Client: My target is the flagellar and swarming motility protein from an unclassified Yonginvirus: MSKQLFEVSEENGTKHSINAAHVVAVVDNGDKGSAIVFGFGGSLNVKESYRSVRGYVKKGLAVAGDTDAE

The starting design is an antibody Fv: VH: QVQLVQSGAEVRKPGASVTVSCKTSGYTFTYGLIVWVRQAPGQGLEWMGVIGPSDGNTYFAQKFKGRVTLTRDTSTSTVFMELSSLRSDDTAIYYCARHSFEFRDGTLVIKLEFWGQGTLVTVSS VL: DIVMTQSPLSLPVTPGEAASISCRSSQSLLDSEGTYLIDWYLQKPGQSPQLLIYLASNRATGVPHRFSGSGSGTEFTLKISRVEAEDVGVYYCMQNVGQPTFGQGTKVEIK

Folding the sequences together gives this model.
Amino acid sequence: MSKQLFEVSEENGTKHSINAAHVVAVVDNGDKGSAIVFGFGGSLNVKESYRSVRGYVKKGLAVAGDTDAE
Amino acid sequence: QVQLVQSGAEVRKPGASVTVSCKTSGYTFTYGLIVWVRQAPGQGLEWMGVIGPSDGNTYFAQKFKGRVTLTRDTSTSTVFMELSSLRSDDTAIYYCARHSFEFRDGTLVIKLEFWGQGTLVTVSS
Amino acid sequence: DIVMTQSPLSLPVTPGEAASISCRSSQSLLDSEGTYLIDWYLQKPGQSPQLLIYLASNRATGVPHRFSGSGSGTEFTLKISRVEAEDVGVYYCMQNVGQPTFGQGTKVEIK
Repeated sequence: MSKQLFEVSEENGTKHSINAAHVVAVVDNGDKGSAIVFGFGGSLNVKESYRSVRGYVKKGLAVAGDTDAE
Repeated sequence: QVQLVQSGAEVRKPGASVTVSCKTSGYTFTYGLIVWVRQAPGQGLEWMGVIGPSDGNTYFAQKFKGRVTLTRDTSTSTVFMELSSLRSDDTAIYYCARHSFEFRDGTLVIKLEFWGQGTLVTVSS
Repeated sequence: DIVMTQSPLSLPVTPGEAASISCRSSQSLLDSEGTYLIDWYLQKPGQSPQLLIYLASNRATGVPHRFSGSGSGTEFTLKISRVEAEDVGVYYCMQNVGQPTFGQGTKVEIK
């Protein structure tokens, strides 16, 4: 569980721990960051870029599937 | 032009499984969500679940957990819905549909805008 | 699950009349951004559903201006200012604050 988590921040600085398995889409917002869309519903605007968040999701999913893959 | 084209009608006996495909075109397959919605004869719409095609993550309505599987093949831009342990009340038209995403004034707008033509699955003895 | 309750379930109309369909949710549909996460669909006879209104009040591409949506909190309305023959079908509201759920549908038909 905690190994699938990655940290993101809203523009106002609020931090969130996100479970990579809950992410069904990441949407690019250009210079303003990105949005995370959740399978259980809803979305979260974050300051991290599309590319960064996509990387965090892939890394989190790899850890969940194989904790020794790192 | 975004299109979702579903596989043809299926007939199954109770206890069997069925797979319906949804081939997409006109957009980047990994950018978007594919949802599945069904409609029993003469009944309303019932949301079943969603797949994020980029990573294959899924989420299902509680009613269908354990019986529905969503998968994708990124090389063919196709999503597959498998429903197992079929019962007669699974007779329905099954639709795939795609969310589109758009930022408007900093707000993410999510629309379930594009729908496949539907696939009739009939479960009968 | 958030329950969506539509009324009426059947709505016979004369062409040129206004029509009004309501949808009540079991809890608020307001998201953290101040937006109501409710959409309206039309399913014409023999067709797939089509999006009419998204985020309570925005018309989807190609949707005539005679369709309008409004509401707040737990109560929402779809209005058709002058019903035309091609507006026949079943109208559904859907919420997406949580896992999507649809209303039961309102069948609009010409009387």

How does it sit?

Consultant: The structures and outcomes here are all computed, with nothing measured. Numbering is sequential along each chain; binder residues carry VH or VL, and all others are the target's.

In CDR-H3, VH Phe101, Phe103, Leu108 and Ile110 cover a hydrophobic strand surface formed by the target's Ala25, Val27, Ala35 and Val37. In CDR-H2, VH Asp55 makes a salt bridge with Arg54, VH Asn57 hydrogen-bonds to target backbone, and VH Tyr59 lies against the Gly39–Phe40 loop.

Client: What does VH Asn57Arg do?

Consultant: It is expected to hurt. Asparagine bonds to the backbone of Ala20 and Val23 and touches Ala21 and Leu61. Arginine keeps Leu61 but bonds to Ala21 instead, suggesting that the longer side chain fits this spot less well. The start remains the working design.

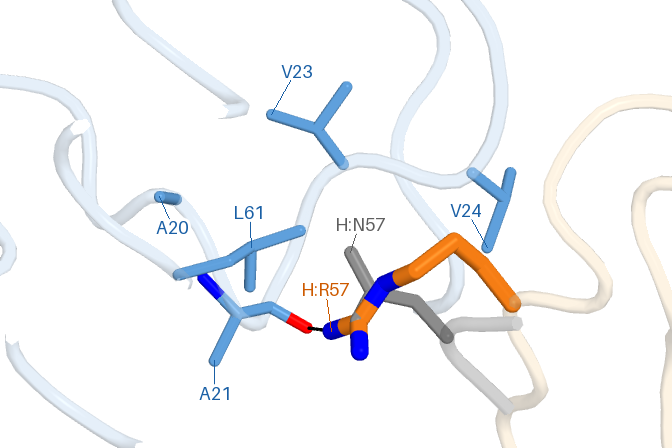
VH Asn57Arg near Ala20, Ala21, Val23 and Leu61, with the old side chain gray, the new one orange and target residues blue. Dashes in these pictures mark polar contacts in a single prediction; the text follows the consensus of the predictions, so the two can differ.

Client: And VH Phe103Val?

Consultant: It scores below the working design. The ring spans Val27, Asp28, Asn29 and Ala35, whereas valine reaches only Asn29. Being hydrophobic is apparently insufficient without the size to cover this patch.

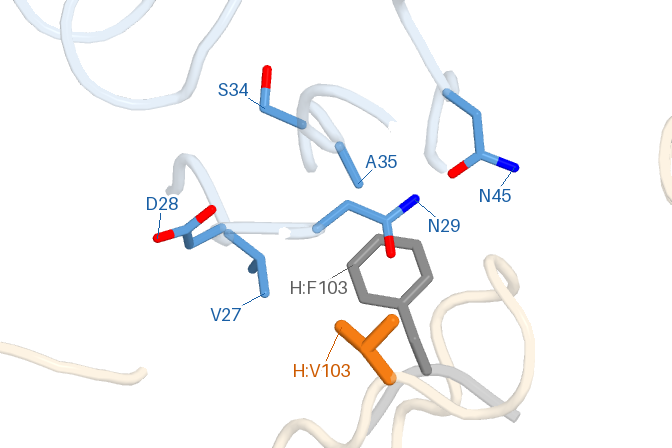
VH Phe103Val beside Val27, Asp28, Asn29 and Ala35.

Client: What about VL Gly98Asp, in CDR-L3?

Consultant: That is a poorer predicted binder. Both residues only graze Phe40 and Gly41, so the contacts don't explain the loss.

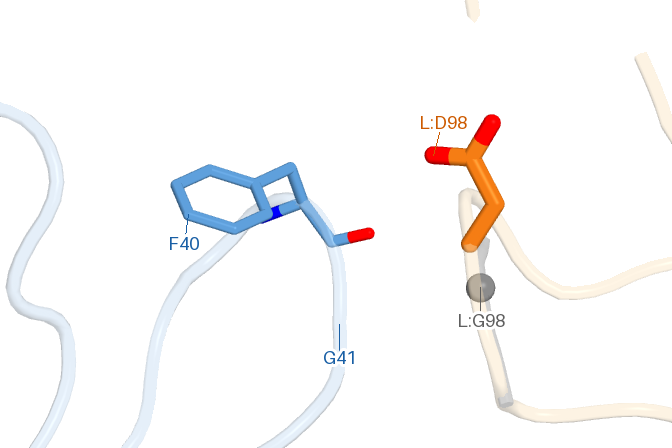
VL Gly98Asp next to Phe40 and Gly41.

Client: How does VH Asn57Lys fare?

Consultant: It is expected to hurt badly. Lysine retains only the Leu61 contact, which VH Asp55 loses. Its flexible, charged tip probably cannot replace the short amide that bonds to the target's backbone.

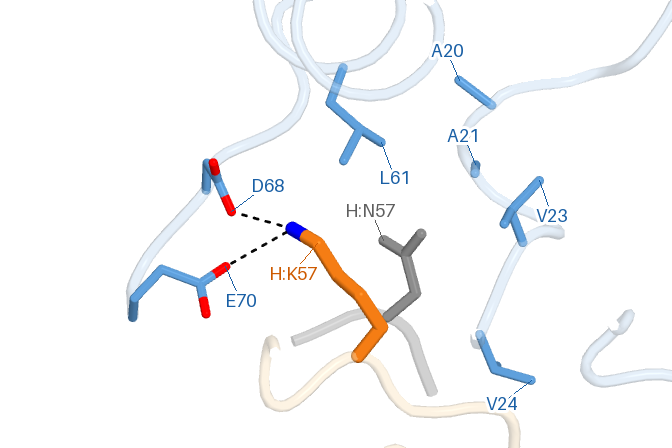
VH Asn57Lys with Ala20, Ala21, Val23 and Leu61.

Client: And VL Glu33Leu, in CDR-L1?

Consultant: It scores about level and isn't kept. Glutamate merely brushes Asn45, and leucine finds no lasting contact, so a hydrophobic side chain seems to add nothing.

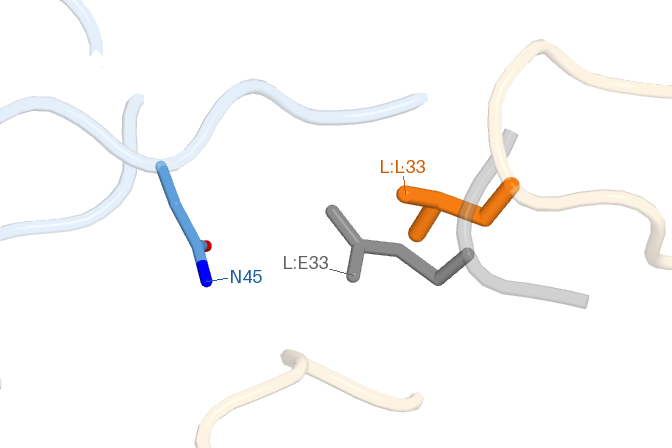
VL Glu33Leu near Asn45.

Client: What happens with VH Val50Asn and VH Tyr59Trp together?

Consultant: The pair scores far below the working design. The valine sits at the edge of Gly39, and the tyrosine rests against Gly39 and Phe40. The variant cannot be placed reliably on the target, so its contacts are unknown. Added polarity or added bulk could be responsible.

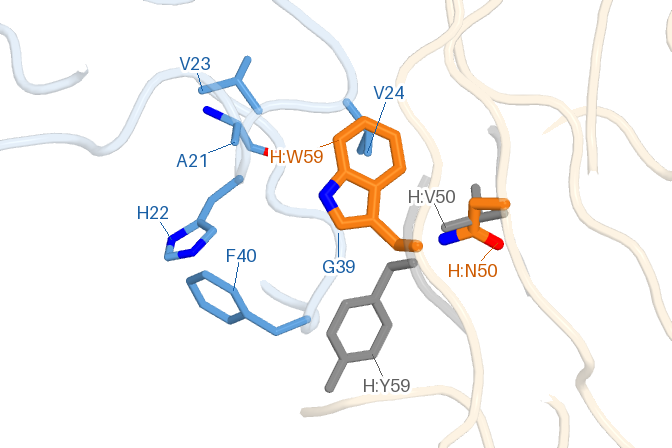
VH Val50Asn and VH Tyr59Trp laid onto the earlier pose, near His22, Gly39 and Phe40.

Client: What of VH Tyr31Ser, in CDR-H1?

Consultant: Predicted binding hardly changes, and tyrosine stays. Serine gives up the ring's contact with Val27, while hydrogen bonds appear elsewhere, including between VL Asn96 and Gly42. The lost contact may be dispensable, or compensated.

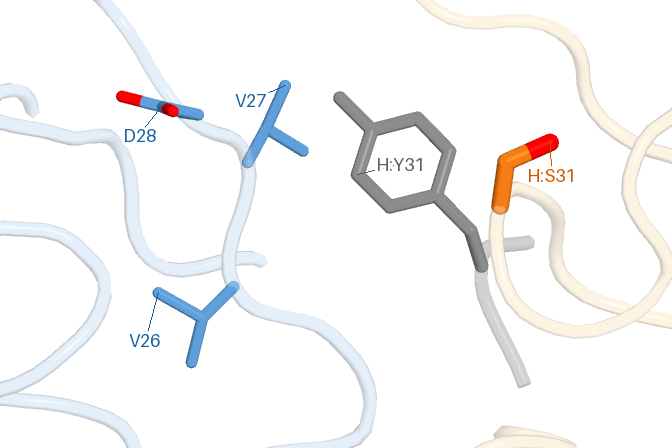
VH Tyr31Ser beside Val26, Val27 and Asp28.

Client: And VH Phe101Asn with VH Gly106Tyr?

Consultant: That is a far poorer predicted binder. The phenylalanine covers Ala25, Val27 and Val37, and the glycine's backbone bonds to Asn45; the variant has no trustworthy placement. Removing a ring from a hydrophobic surface could do this, as could restricting the loop by replacing glycine, but this step cannot separate them.

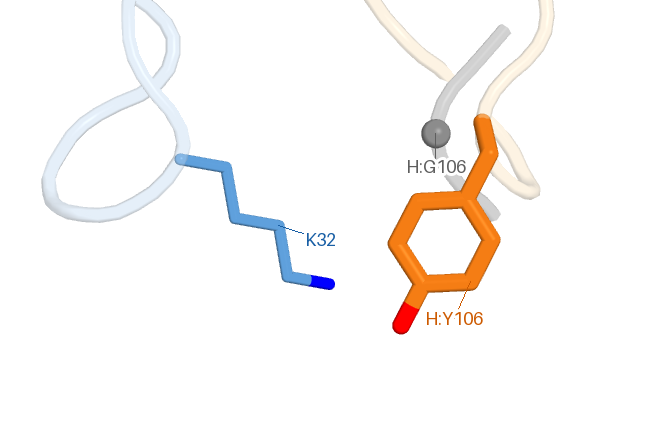
VH Gly106Tyr laid onto the earlier pose, with Lys32.

Client: What does VH Phe103Pro give?

Consultant: It is expected to hurt greatly. Proline holds none of the ring's contacts, and VH Tyr31 loses Val27 too. It probably leaves the patch uncovered and may also distort the loop.

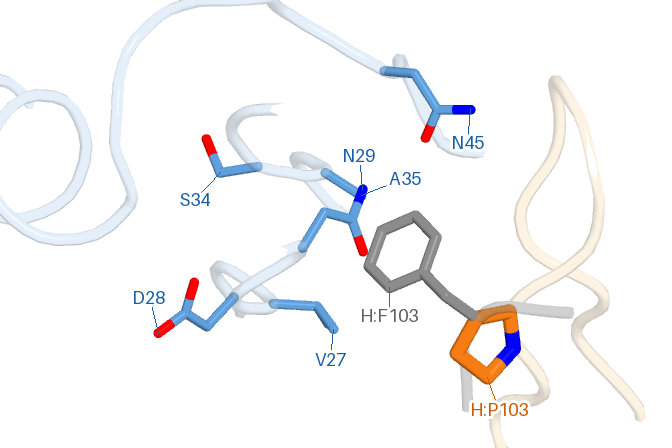
VH Phe103Pro with Val27, Asp28, Asn29 and Ala35.

Client: And VL Glu33Gly?

Consultant: It scores much the same, so glutamate stays. The faint touch on Asn45 disappears, which suggests that glutamate contributes little.

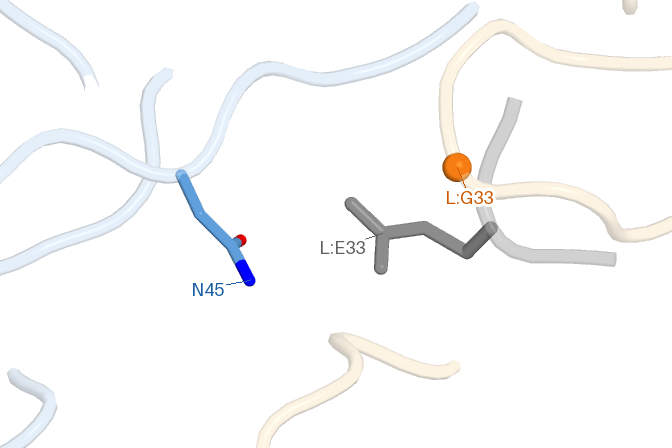
VL Glu33Gly near Asn45.

Client: How about VH Leu108Met?

Consultant: This one scores below the working design. Methionine keeps leucine's Val27 contact and adds Ala35 and Ser43, but VH Tyr31 loses Val27 and VH Asn57 loses its bond to Ala20. The extra reach may come at the cost of fit elsewhere.

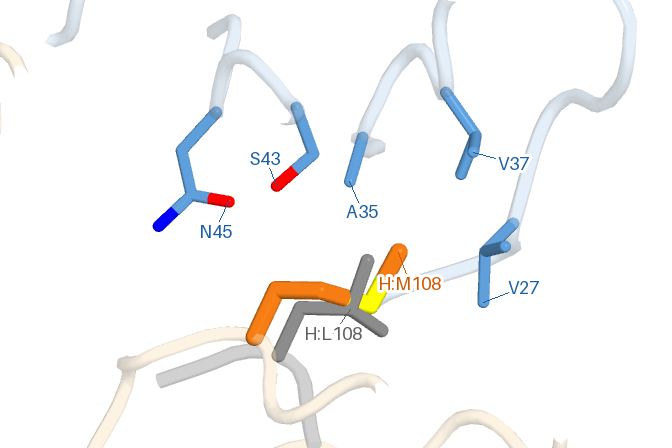
VH Leu108Met among Val27, Ala35 and Ser43.

Client: And VL Glu33Gln?

Consultant: It is expected to help, and becomes the working design. Where glutamate only skims Asn45, glutamine hydrogen-bonds to the backbone of Ser43. Its amide can donate a hydrogen bond, which the glutamate and leucine side chains cannot. That may outweigh the contacts VH loses with Ala20, Ala25 and Leu61.

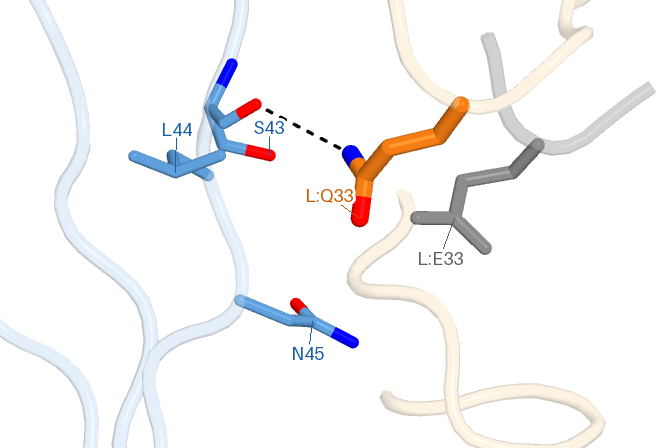
VL Glu33Gln alongside Ser43, Leu44 and Asn45.

Client: What about VH Gly52Arg with VL Pro100Ser?

Consultant: Together they score far below the new working design. The glycine lightly touches Val24 and the proline Phe40, but no dependable bound structure emerges for the variant. Arginine may crowd the interface, or losing proline may loosen CDR-L3.

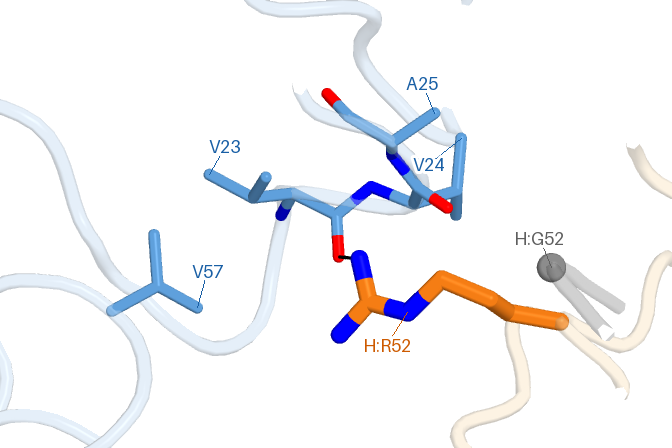
VH Gly52Arg near Val23, Val24, Ala25 and Val57.

Client: And VL Gln33Asn with VL Gln99Glu?

Consultant: No real change is expected, and neither is kept. The shorter asparagine only grazes Ser43, while VL position 99 keeps its backbone-to-backbone bond with Phe40. So the Ser43 bond may not fully explain glutamine's advantage, unless the other mutation offsets its loss.

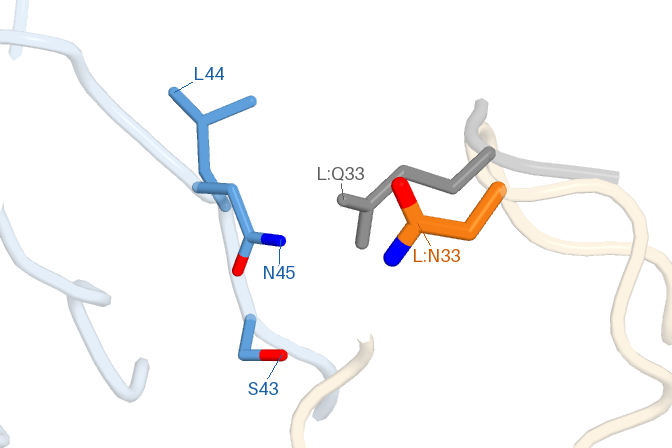
VL Gln33Asn alongside Ser43, Leu44 and Asn45.

Client: What does VH Phe103Trp do?

Consultant: It gives a better predicted binder and is carried forward. Tryptophan still covers Val27, Asn29 and Ala35, reaches Asn45, and hydrogen-bonds to the backbone of Asp28. Given the valine and proline results, a broad aromatic face seems to suit these strands.

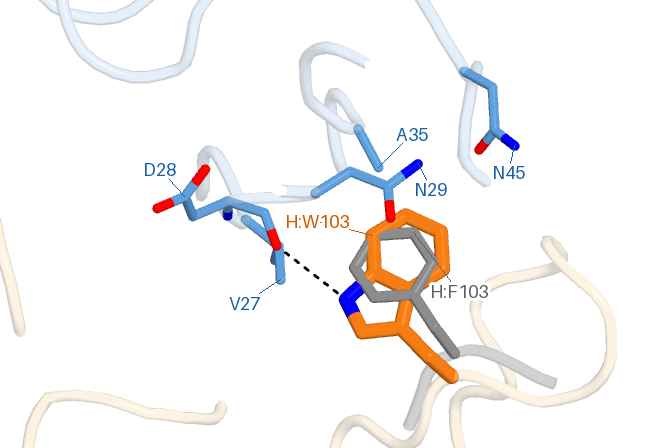
VH Phe103Trp with Val27, Asp28, Asn29, Ala35 and Asn45.

Client: And VH Asn57Arg on this background?

Consultant: It scores below the working design. Arginine preserves asparagine's current contacts, the Val23 backbone bond and Val24, and adds Val57 and Leu61. However, VH Asp55 loses a salt bridge with Lys58. Positive charge may be unwelcome near the helix carrying Arg54 and Lys58.

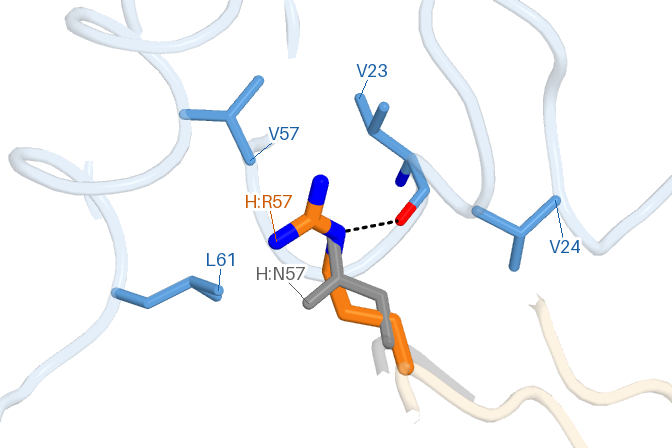
VH Asn57Arg with Val23, Val24, Val57 and Leu61.

Client: How do VH His99Lys and VH Ile110Leu fare together?

Consultant: They are expected to help, and both join the working design. Lysine just reaches Gly41, where histidine has no stable contact, and leucine keeps Val37 while adding Gly42. Elsewhere, VH Val50 settles against Gly39, and VL Gln33 gains Leu44 and a bond to Asn45's backbone. The Lys58 salt bridge and the bonds to Val23 and Asp28 are lost. A closer fit along Gly39 to Asn45 may explain the gain, though neither mutation can be credited alone.

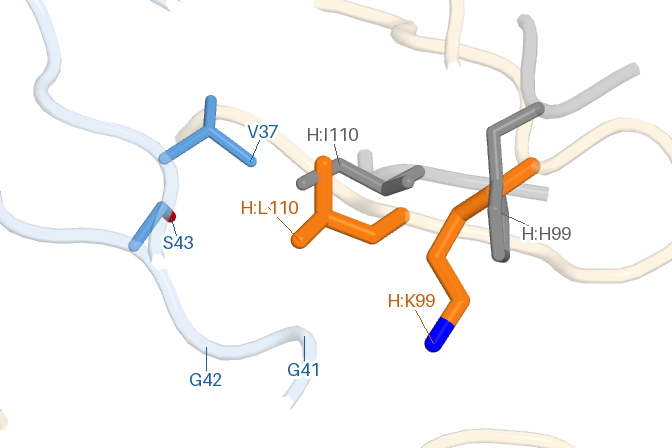
VH His99Lys and VH Ile110Leu near Val37, Gly41, Gly42 and Ser43.

Client: And VH Asn57Arg with VL Val97Leu?

Consultant: That is a poorer predicted binder, so both are dropped. Arginine trades asparagine's Val24 contact for Leu61 and bonds to the backbone of Ala20 and Val23, while either residue at VL position 97 only brushes Phe40. These contacts don't explain the decline, although it agrees with arginine's results alone.

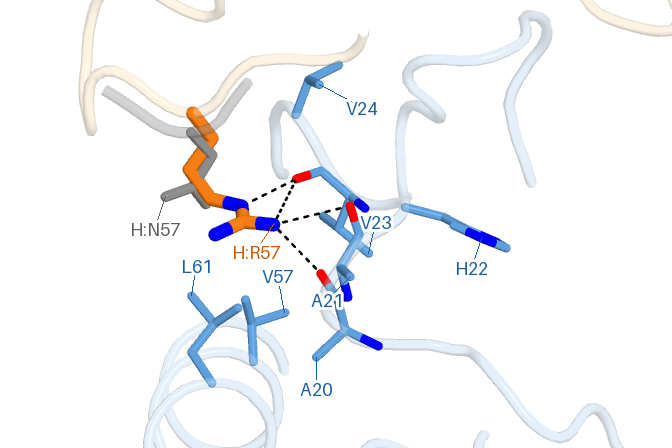
VH Asn57Arg with Ala20, Val23, Val24 and Leu61.

Client: Which design comes out best overall?

Consultant: The one carrying VH His99Lys, VH Phe103Trp, VH Ile110Leu and VL Glu33Gln. It is a far better predicted binder than the start, with a confidently modelled interface.

Its sequence is: VH: QVQLVQSGAEVRKPGASVTVSCKTSGYTFTYGLIVWVRQAPGQGLEWMGVIGPSDGNTYFAQKFKGRVTLTRDTSTSTVFMELSSLRSDDTAIYYCARKSFEWRDGTLVLKLEFWGQGTLVTVSS VL: DIVMTQSPLSLPVTPGEAASISCRSSQSLLDSQGTYLIDWYLQKPGQSPQLLIYLASNRATGVPHRFSGSGSGTEFTLKISRVEAEDVGVYYCMQNVGQPTFGQGTKVEIK

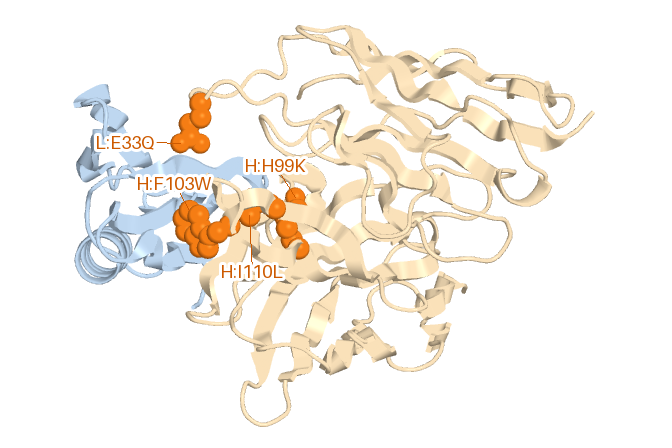
The whole final complex, with the target pale blue, the binder pale orange and side chains that differ from the start as orange spheres.

Client: So what does this target want from a binder?

Consultant: The predictions favor broad hydrophobic cover over Ala25, Val27, Ala35 and Val37. That means a large aromatic at VH 103, preferably tryptophan, alongside VH Phe101, VH Leu108 and VH Leu110, the last supported only together with VH Lys99. Around that core they favor neutral amides: glutamine at VL 33, facing the Ser43–Asn45 backbone, and asparagine at VH 57. VH Asp55 stays paired with Arg54, and VH Tyr59 stays against Phe40.

They disfavor valine or proline at VH 103, long positive side chains at VH 57, methionine at VH 108 and aspartate at VL 98. Replacing VH Gly52 or VH Gly106 with something bulky also looks risky, though that evidence comes only from paired mutations.